# Side-chain preferences of a minibinder against a PilZ domain-containing protein

The target is a PilZ domain-containing protein from Bacillaceae, and the sequence used here may be just one domain of it.

Target sequence: MRYNRNESFRYQLTDFIDATFTVKVDEATLSRKGHAFINNISPNGLRFRTEYDLPADDTRLLLQLQFHLNRREIVMPGHISWKEKIGNQYEYGFEGTGNKEAKQQIIRGLKELSRIENKETP

The site combines strand residues F21, V23, V25, G34 and L61 with loops spanning D26 to R32 and Y52 to R60. The strand residues are nonpolar, while the loops mix nonpolar and charged side chains.

The binder is a helical miniprotein of 64 residues, with this starting sequence: NEFYKKNFGGDGDLMYQFLEALKYGFEAGESFASIRAAAESIHSKMTIPKARSHARALINFLLN

In silico complex, binder last:
């Protein structure tokens, strides 16, 4: 076993992960990129902060986040499910819409960041 | 559609039209100025605060 069977695939970040994102309406290509910082991540979604005010809970707005887990490049498509204003910034809940292979890449990246050295303990 | 009517009340149809204007404008390669003018025109008709802020955020991020 390369990991503990009870290990959550969540990654608790003490330092934010730098990310960029783009926004599309349905399949339309949009030109603007934004910068964000990820503070919590799982294979199914994440939380990020940015200076940009973005609408939440709109299924026609697809975001793509691009970032690295260790040295692994990840592109996570999804949509914003909620937002909160925090000082001069916004925090967003982001639900990923990636397929099985995309989620496996995130899982692999999280395992590379979060290592469990213990021998198997049932 | 049903989602926009539920979330934006009387501005549901305007919100749908607003997103269609963005989508169409980008797909057709219209200038940002042209897309912004259409989006602002629709935004100006909105009265529901949630709808207005939703549309304003998109204009600011995408077209400013």
């Amino acid at each position: 076993m390369r990991y503990n069977r009870n290990e959550s695939f969540r990654y608790q970040l003490t330092d934010f992960i730098d990310a960029t994102f783009t926004v599309k309406v349905d399949e339309a290509t949009l030109s603007r990129k934004g910068h964000a910082f990820i503070n919590n991540i799982s294979p199914n979604g994440l939380r990020f902060r940015t200076e940009y005010d973005l609408p939440a809970d709109d299924t026609r707005l697809l975001l793509q986040l691009q970032f690295h887990l260790n040295r692994r490049e990840i592109v996570m498509p999804g949509h914003i499910s909620w937002k909160e204003k925090i000082g001069n910034q916004y925090e967003y809940g982001f639900e990923g819409t990636g397929n099985k292979e995309a989620k496996q890449q995130i899982i692999r990246g999280l395992k590379e960041l979060s290592r469990i050295e213990n021998k198997e303990t049932p | 559609n049903e989602f926009y009517k539920k979330n934006f009340g009387g501005d549901g149809d305007l919100m749908y039209q607003f997103l269609e204007a963005l989508k169409y404008g980008f797909e057709a390669g219209e200038s940002f100025a042209s897309i912004r003018a259409a989006a602002e025109s629709i935004h100006s008709k909105m009265t529901i605060p949630k709808a207005r802020s939703h549309a304003r955020a998109l204009i600011n991020f995408l077209l400013n």

All structures and outcomes here are predictions, with no affinity measurements behind them. Each candidate is made from the running best and compared with it, and its swaps carry forward only if it ranks better.

## Helices 1 and 2 at the charged loops

The first candidate, N7K in binder helix 1, ranks far better than the start. The asparagine only grazes target D57, whereas the longer, positively charged lysine forms a salt bridge with it. That pairing is the likely source of the gain, and K7 is carried forward.

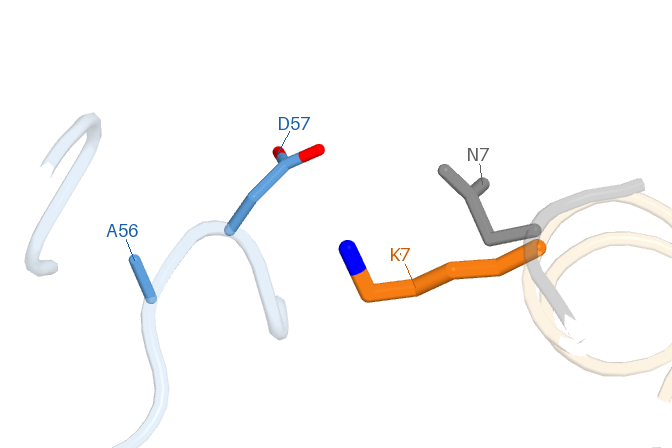
N7K beside target A56 and D57, with the old side chain in gray, the new one in orange and target residues in blue. Each close-up shows one of several predicted models, with close polar atoms joined by dashes; the text follows the consensus of the predictions, so the two can differ.

The swap E20G in helix 2 comes out far behind in the prediction. Binder E20 forms a salt bridge with target R60, although it also lies near the like charge of target D26. Glycine removes both interactions and hardly reaches R60. The lost bridge probably outweighs any relief from repulsion, and glycine may also loosen the helix.

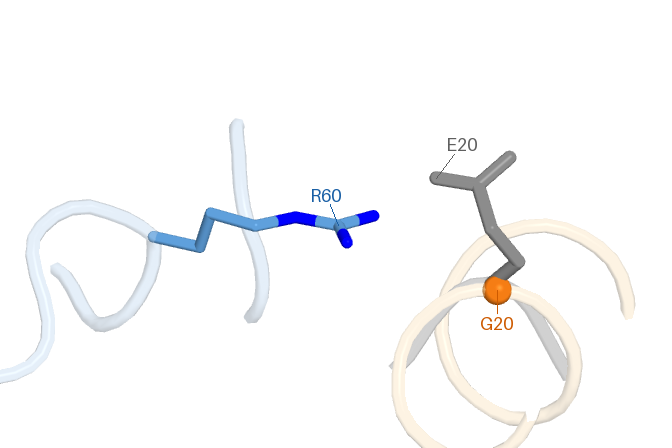
E20G beside target R60.

A candidate combining Y16Q in helix 2 with A57K in helix 4 ranks far worse. Binder position 16 loses its faint contact with target R60. Binder A57 rests against target D53 and L54; the lysine forms a salt bridge with D53 and meets target P55, but leaves L54 and approaches the positive charge of target K83. Binder K7 also loses its bridge to target D57, and binder Y4 its hold on target D58. These losses may outweigh the new bridge, though neither swap can be blamed alone.

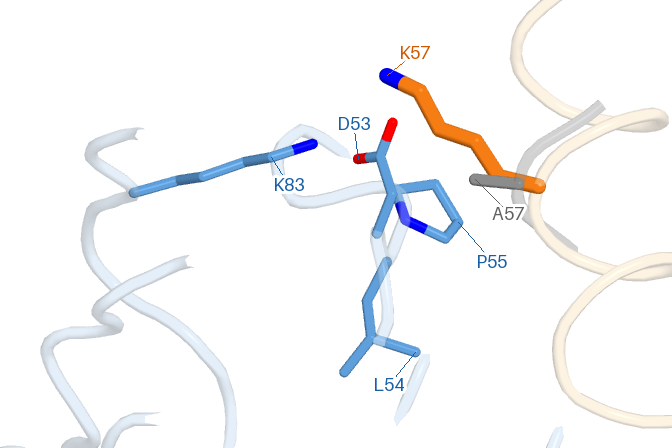
A57K among target D53, L54, P55 and K83.

With F3V in helix 1, the candidate ranks about the same. The phenylalanine only brushes target D57 and D58, and valine makes no lasting contact, which suggests that the ring contributes little here. The running best keeps F3.

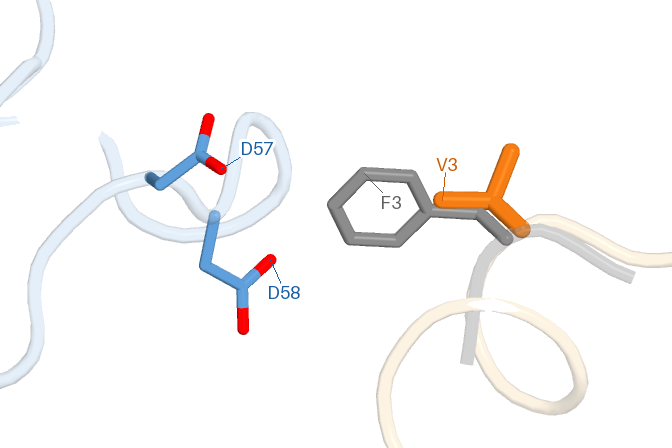
F3V beside target D57 and D58.

## Helix 2 over target V25 and L30

L22W in helix 2 ranks far worse. The leucine lies against target V25, a match of aliphatic side chains. The tryptophan variant cannot be placed reliably on the target, so no contacts are available to explain the result. The indole may simply be too large for the space.

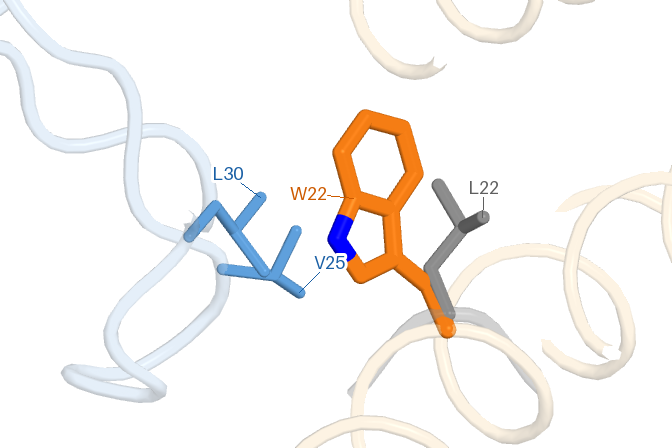
L22W near target V25 and L30, with the variant laid onto the earlier design's pose.

One turn along the helix, F26Q comes out behind in the prediction. Binder F26 sits against target L30. Glutamine keeps that contact and adds target T29, while binder L63 also reaches L30. Despite the wider contact, a polar amide is probably a poorer partner for leucine than an aromatic ring is.

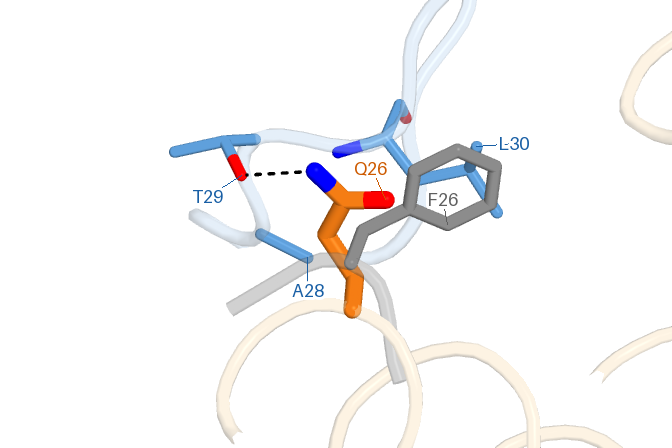
F26Q beside target A28, T29 and L30.

## Around target D58

The candidate carrying H54F in helix 4 ranks far worse. Binder H54 fits against target P55 and D58 and forms a hydrogen bond with D58. Phenylalanine keeps a ring but cannot make that bond. This is a plausible cause, although the variant's placement is too uncertain for its contacts to be read.

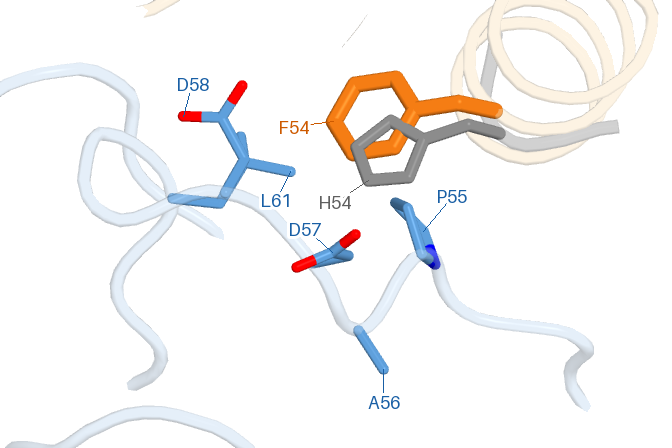
H54F with target P55, A56, D57, D58 and L61.

Y4I in helix 1 falls far behind in the prediction. In the running best, the tyrosine hydrogen-bonds to target D58 and lies along both D58 and R60. Isoleucine, shorter and without a hydroxyl, only skims R60. Binder K7 also trades its salt bridge for hydrogen bonds to the backbone of target A56 and D57, so the tyrosine may help position its neighbor as well.

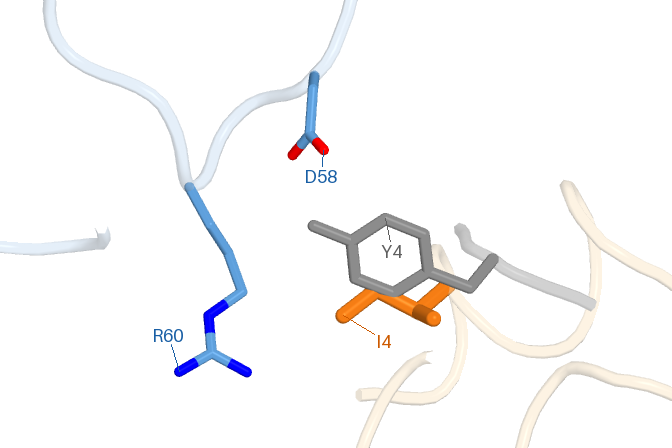
Y4I beside target D58 and R60.

## The hydrophobic strand surface

Together, F32L in helix 3 and L62M in helix 4 rank better. Binder position 32 has no consistent contact with the target before or after. Binder L62 sits at the edge of contact with target V23, L30 and R32, whereas the flexible methionine settles against V23 and S31. The gain could come from that fit or from a change within the binder at position 32, and the pair does not separate them. Both swaps join K7 in the running best.

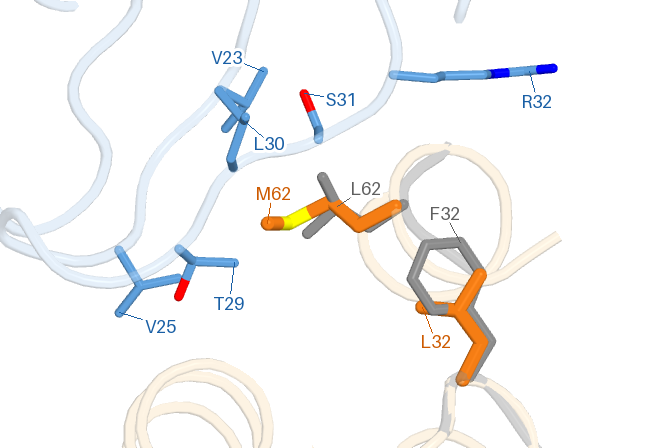
L62M and F32L, shown with target V23, V25, T29, L30, S31 and R32.

L19G in helix 2 ranks worse. The leucine covers target V25 and R60, which glycine scarcely reaches, and the salt bridge from binder K23 to target D26 disappears too. Lost nonpolar contact and a more flexible helix could both contribute.

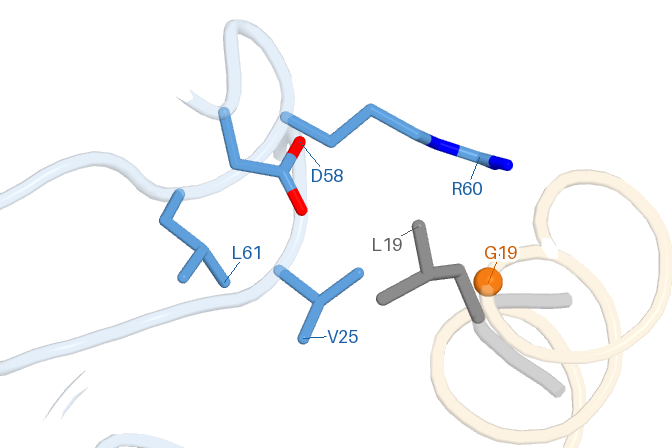
L19G with target V25, D58, R60 and L61.

In helix 4, F61W comes out far behind in the prediction. Binder F61 nestles among target F21, V23, S31, R32, G34, Y52 and L54, with a backbone hydrogen bond to R32. Tryptophan keeps nearly all of this, exchanging S31 for K33, so its own contacts do little to explain the drop. However, binder L22 leaves target V25 and binder M62 leaves target V23, suggesting that the larger ring props the neighboring surfaces apart.

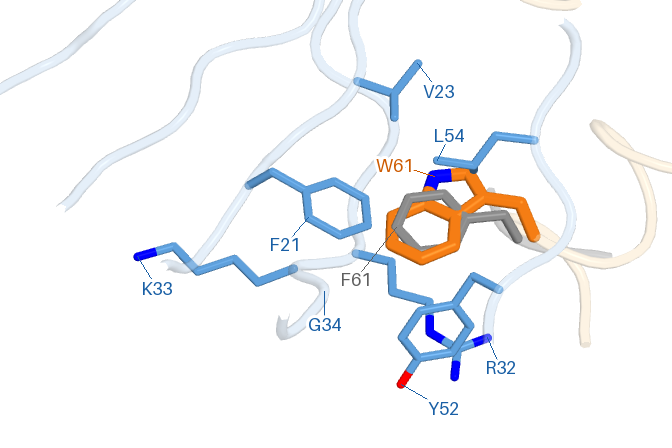
F61W among target F21, V23, R32, K33, G34, Y52 and L54.

## Around target R60

Y4I, now made on the running best that includes L32 and M62, again ranks far worse. The tyrosine's hydrogen bond to target D58 and its packing with D58 and R60 vanish, leaving isoleucine with no stable contact. Binder K7 once more loses its bridge to target D57, which strengthens the inference that Y4 supports it.

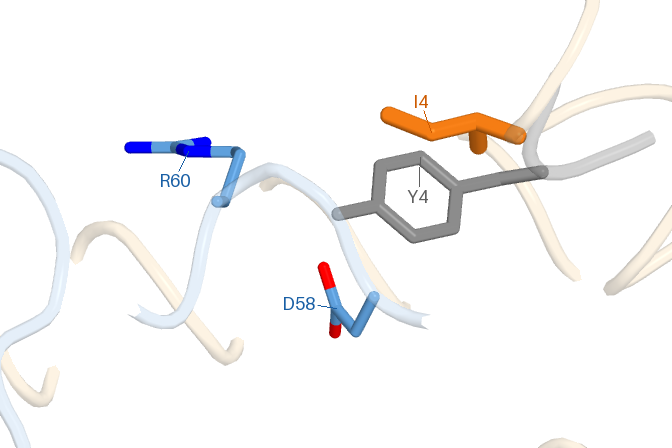
Y4I in this later background, beside target D58 and R60.

The swap E20D in helix 2 comes out ahead in the prediction. Aspartate keeps the salt bridge to target R60 but, being a methylene shorter, no longer sits close to target D26. Binder Y16 also gains a backbone hydrogen bond to R60, and binder F3 meets target T59. Read alongside E20G, this suggests that shedding the repulsion helps provided the bridge survives. D20 is carried forward.

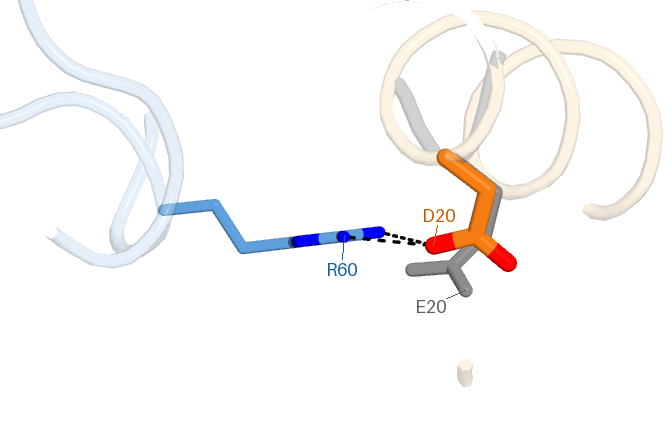
E20D beside target R60.

## Helix 4 and its neighbors

A candidate with L19I in helix 2 and F61L in helix 4 ranks far worse. Isoleucine preserves the contacts with target V25 and R60. Leucine at binder position 61 keeps target V23 and L54 but gives up F21, S31, R32, G34 and Y52. Binder L22 and A57 also part from target V25 and L54, respectively. An underfilled pocket is the likelier cause, though neither swap is tested alone.

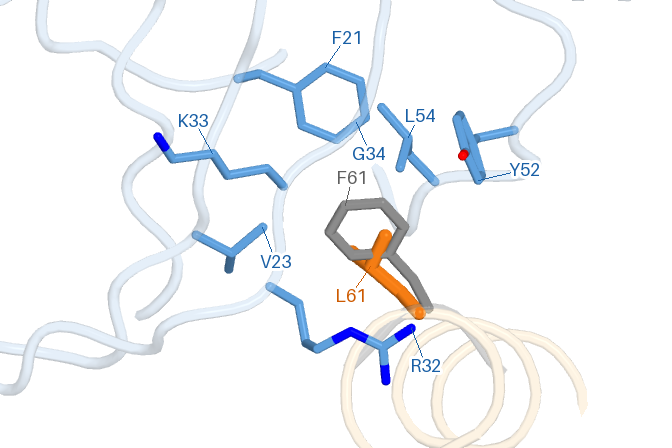
F61L among target F21, V23, R32, K33, G34, Y52 and L54.

H54M puts the candidate far behind in the prediction. Methionine still touches target P55 but loses the histidine's packing and hydrogen bond with target D58, and the bridge from binder K7 to target D57 breaks. Since neither phenylalanine nor methionine substitutes well, this position probably needs the polar ring of histidine.

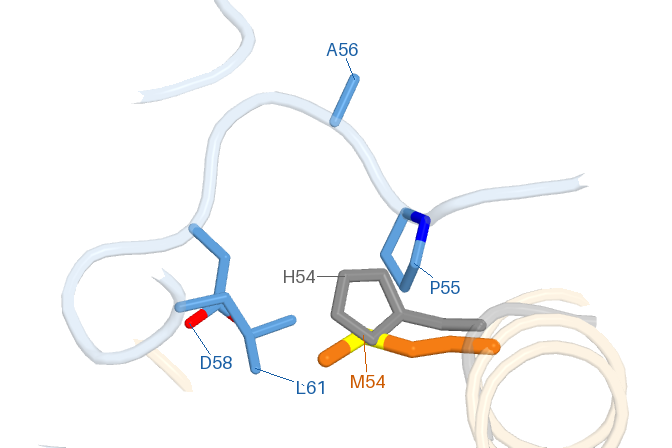
H54M with target P55, A56, D58 and L61.

Near the end of helix 4, M62G ranks better and becomes the running best. Methionine's packing with target V23 and S31 gives way to glancing contact with L30 and S31, while binder N64 gains a backbone hydrogen bond to target R32. Glycine may let the end of the chain approach the target more closely. The result also cautions against crediting methionine's packing for the earlier gain from F32L with L62M.

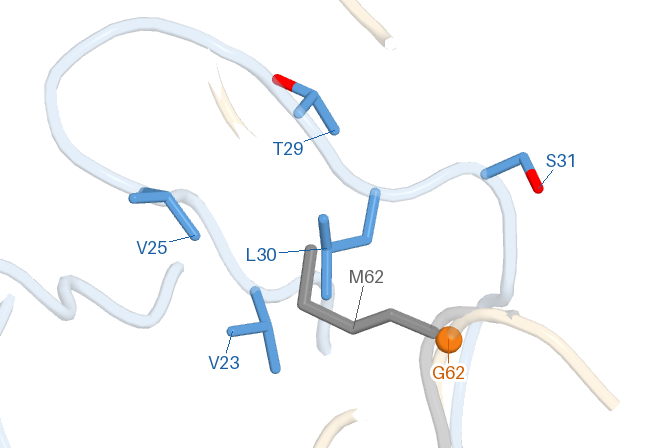
M62G with target V23, V25, T29, L30 and S31.

## The whole interface

The best design overall carries N7K, E20D, F32L and L62G relative to the start. It ranks far better than the starting design, and its interface is predicted with confidence.

Final sequence: NEFYKKKFGGDGDLMYQFLDALKYGFEAGESLASIRAAAESIHSKMTIPKARSHARALINFGLN

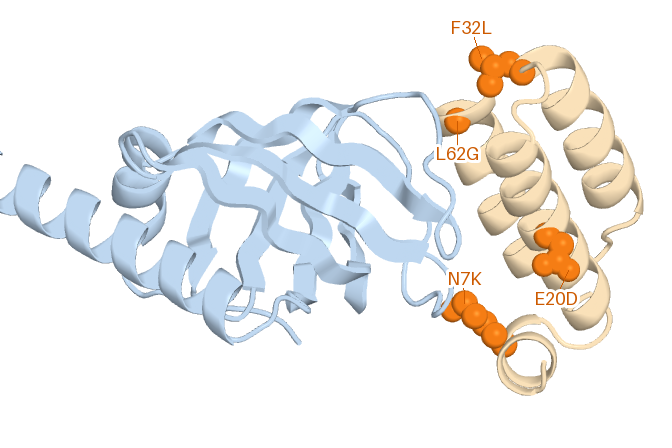
The final complex, with the target in pale blue, the binder in pale orange and side chains that differ from the start as orange spheres.

On the nonpolar part of the site, the predictions favor side chains of closely matched size. Binder F61 suits the pocket lined by target F21, V23, Y52 and L54. Binder L19 and L22 cover target V25, and binder F26 covers target L30. Tryptophan at binder position 22 or 61, glycine at 19 and glutamine at 26 are all disfavored, and leucine at 61 probably is too.

Along the charged loops, the predictions favor specific polar partners: binder K7 for target D57, binder Y4 and H54 for target D58, and a short acid at binder position 20 that reaches target R60 while avoiding D26. Binder position 3 tolerates valine, and position 62 needs no side chain. The swaps to avoid here are those that remove the acid at binder position 20 or put a purely nonpolar side chain in place of the hydrogen-bonding ring at 4 or 54.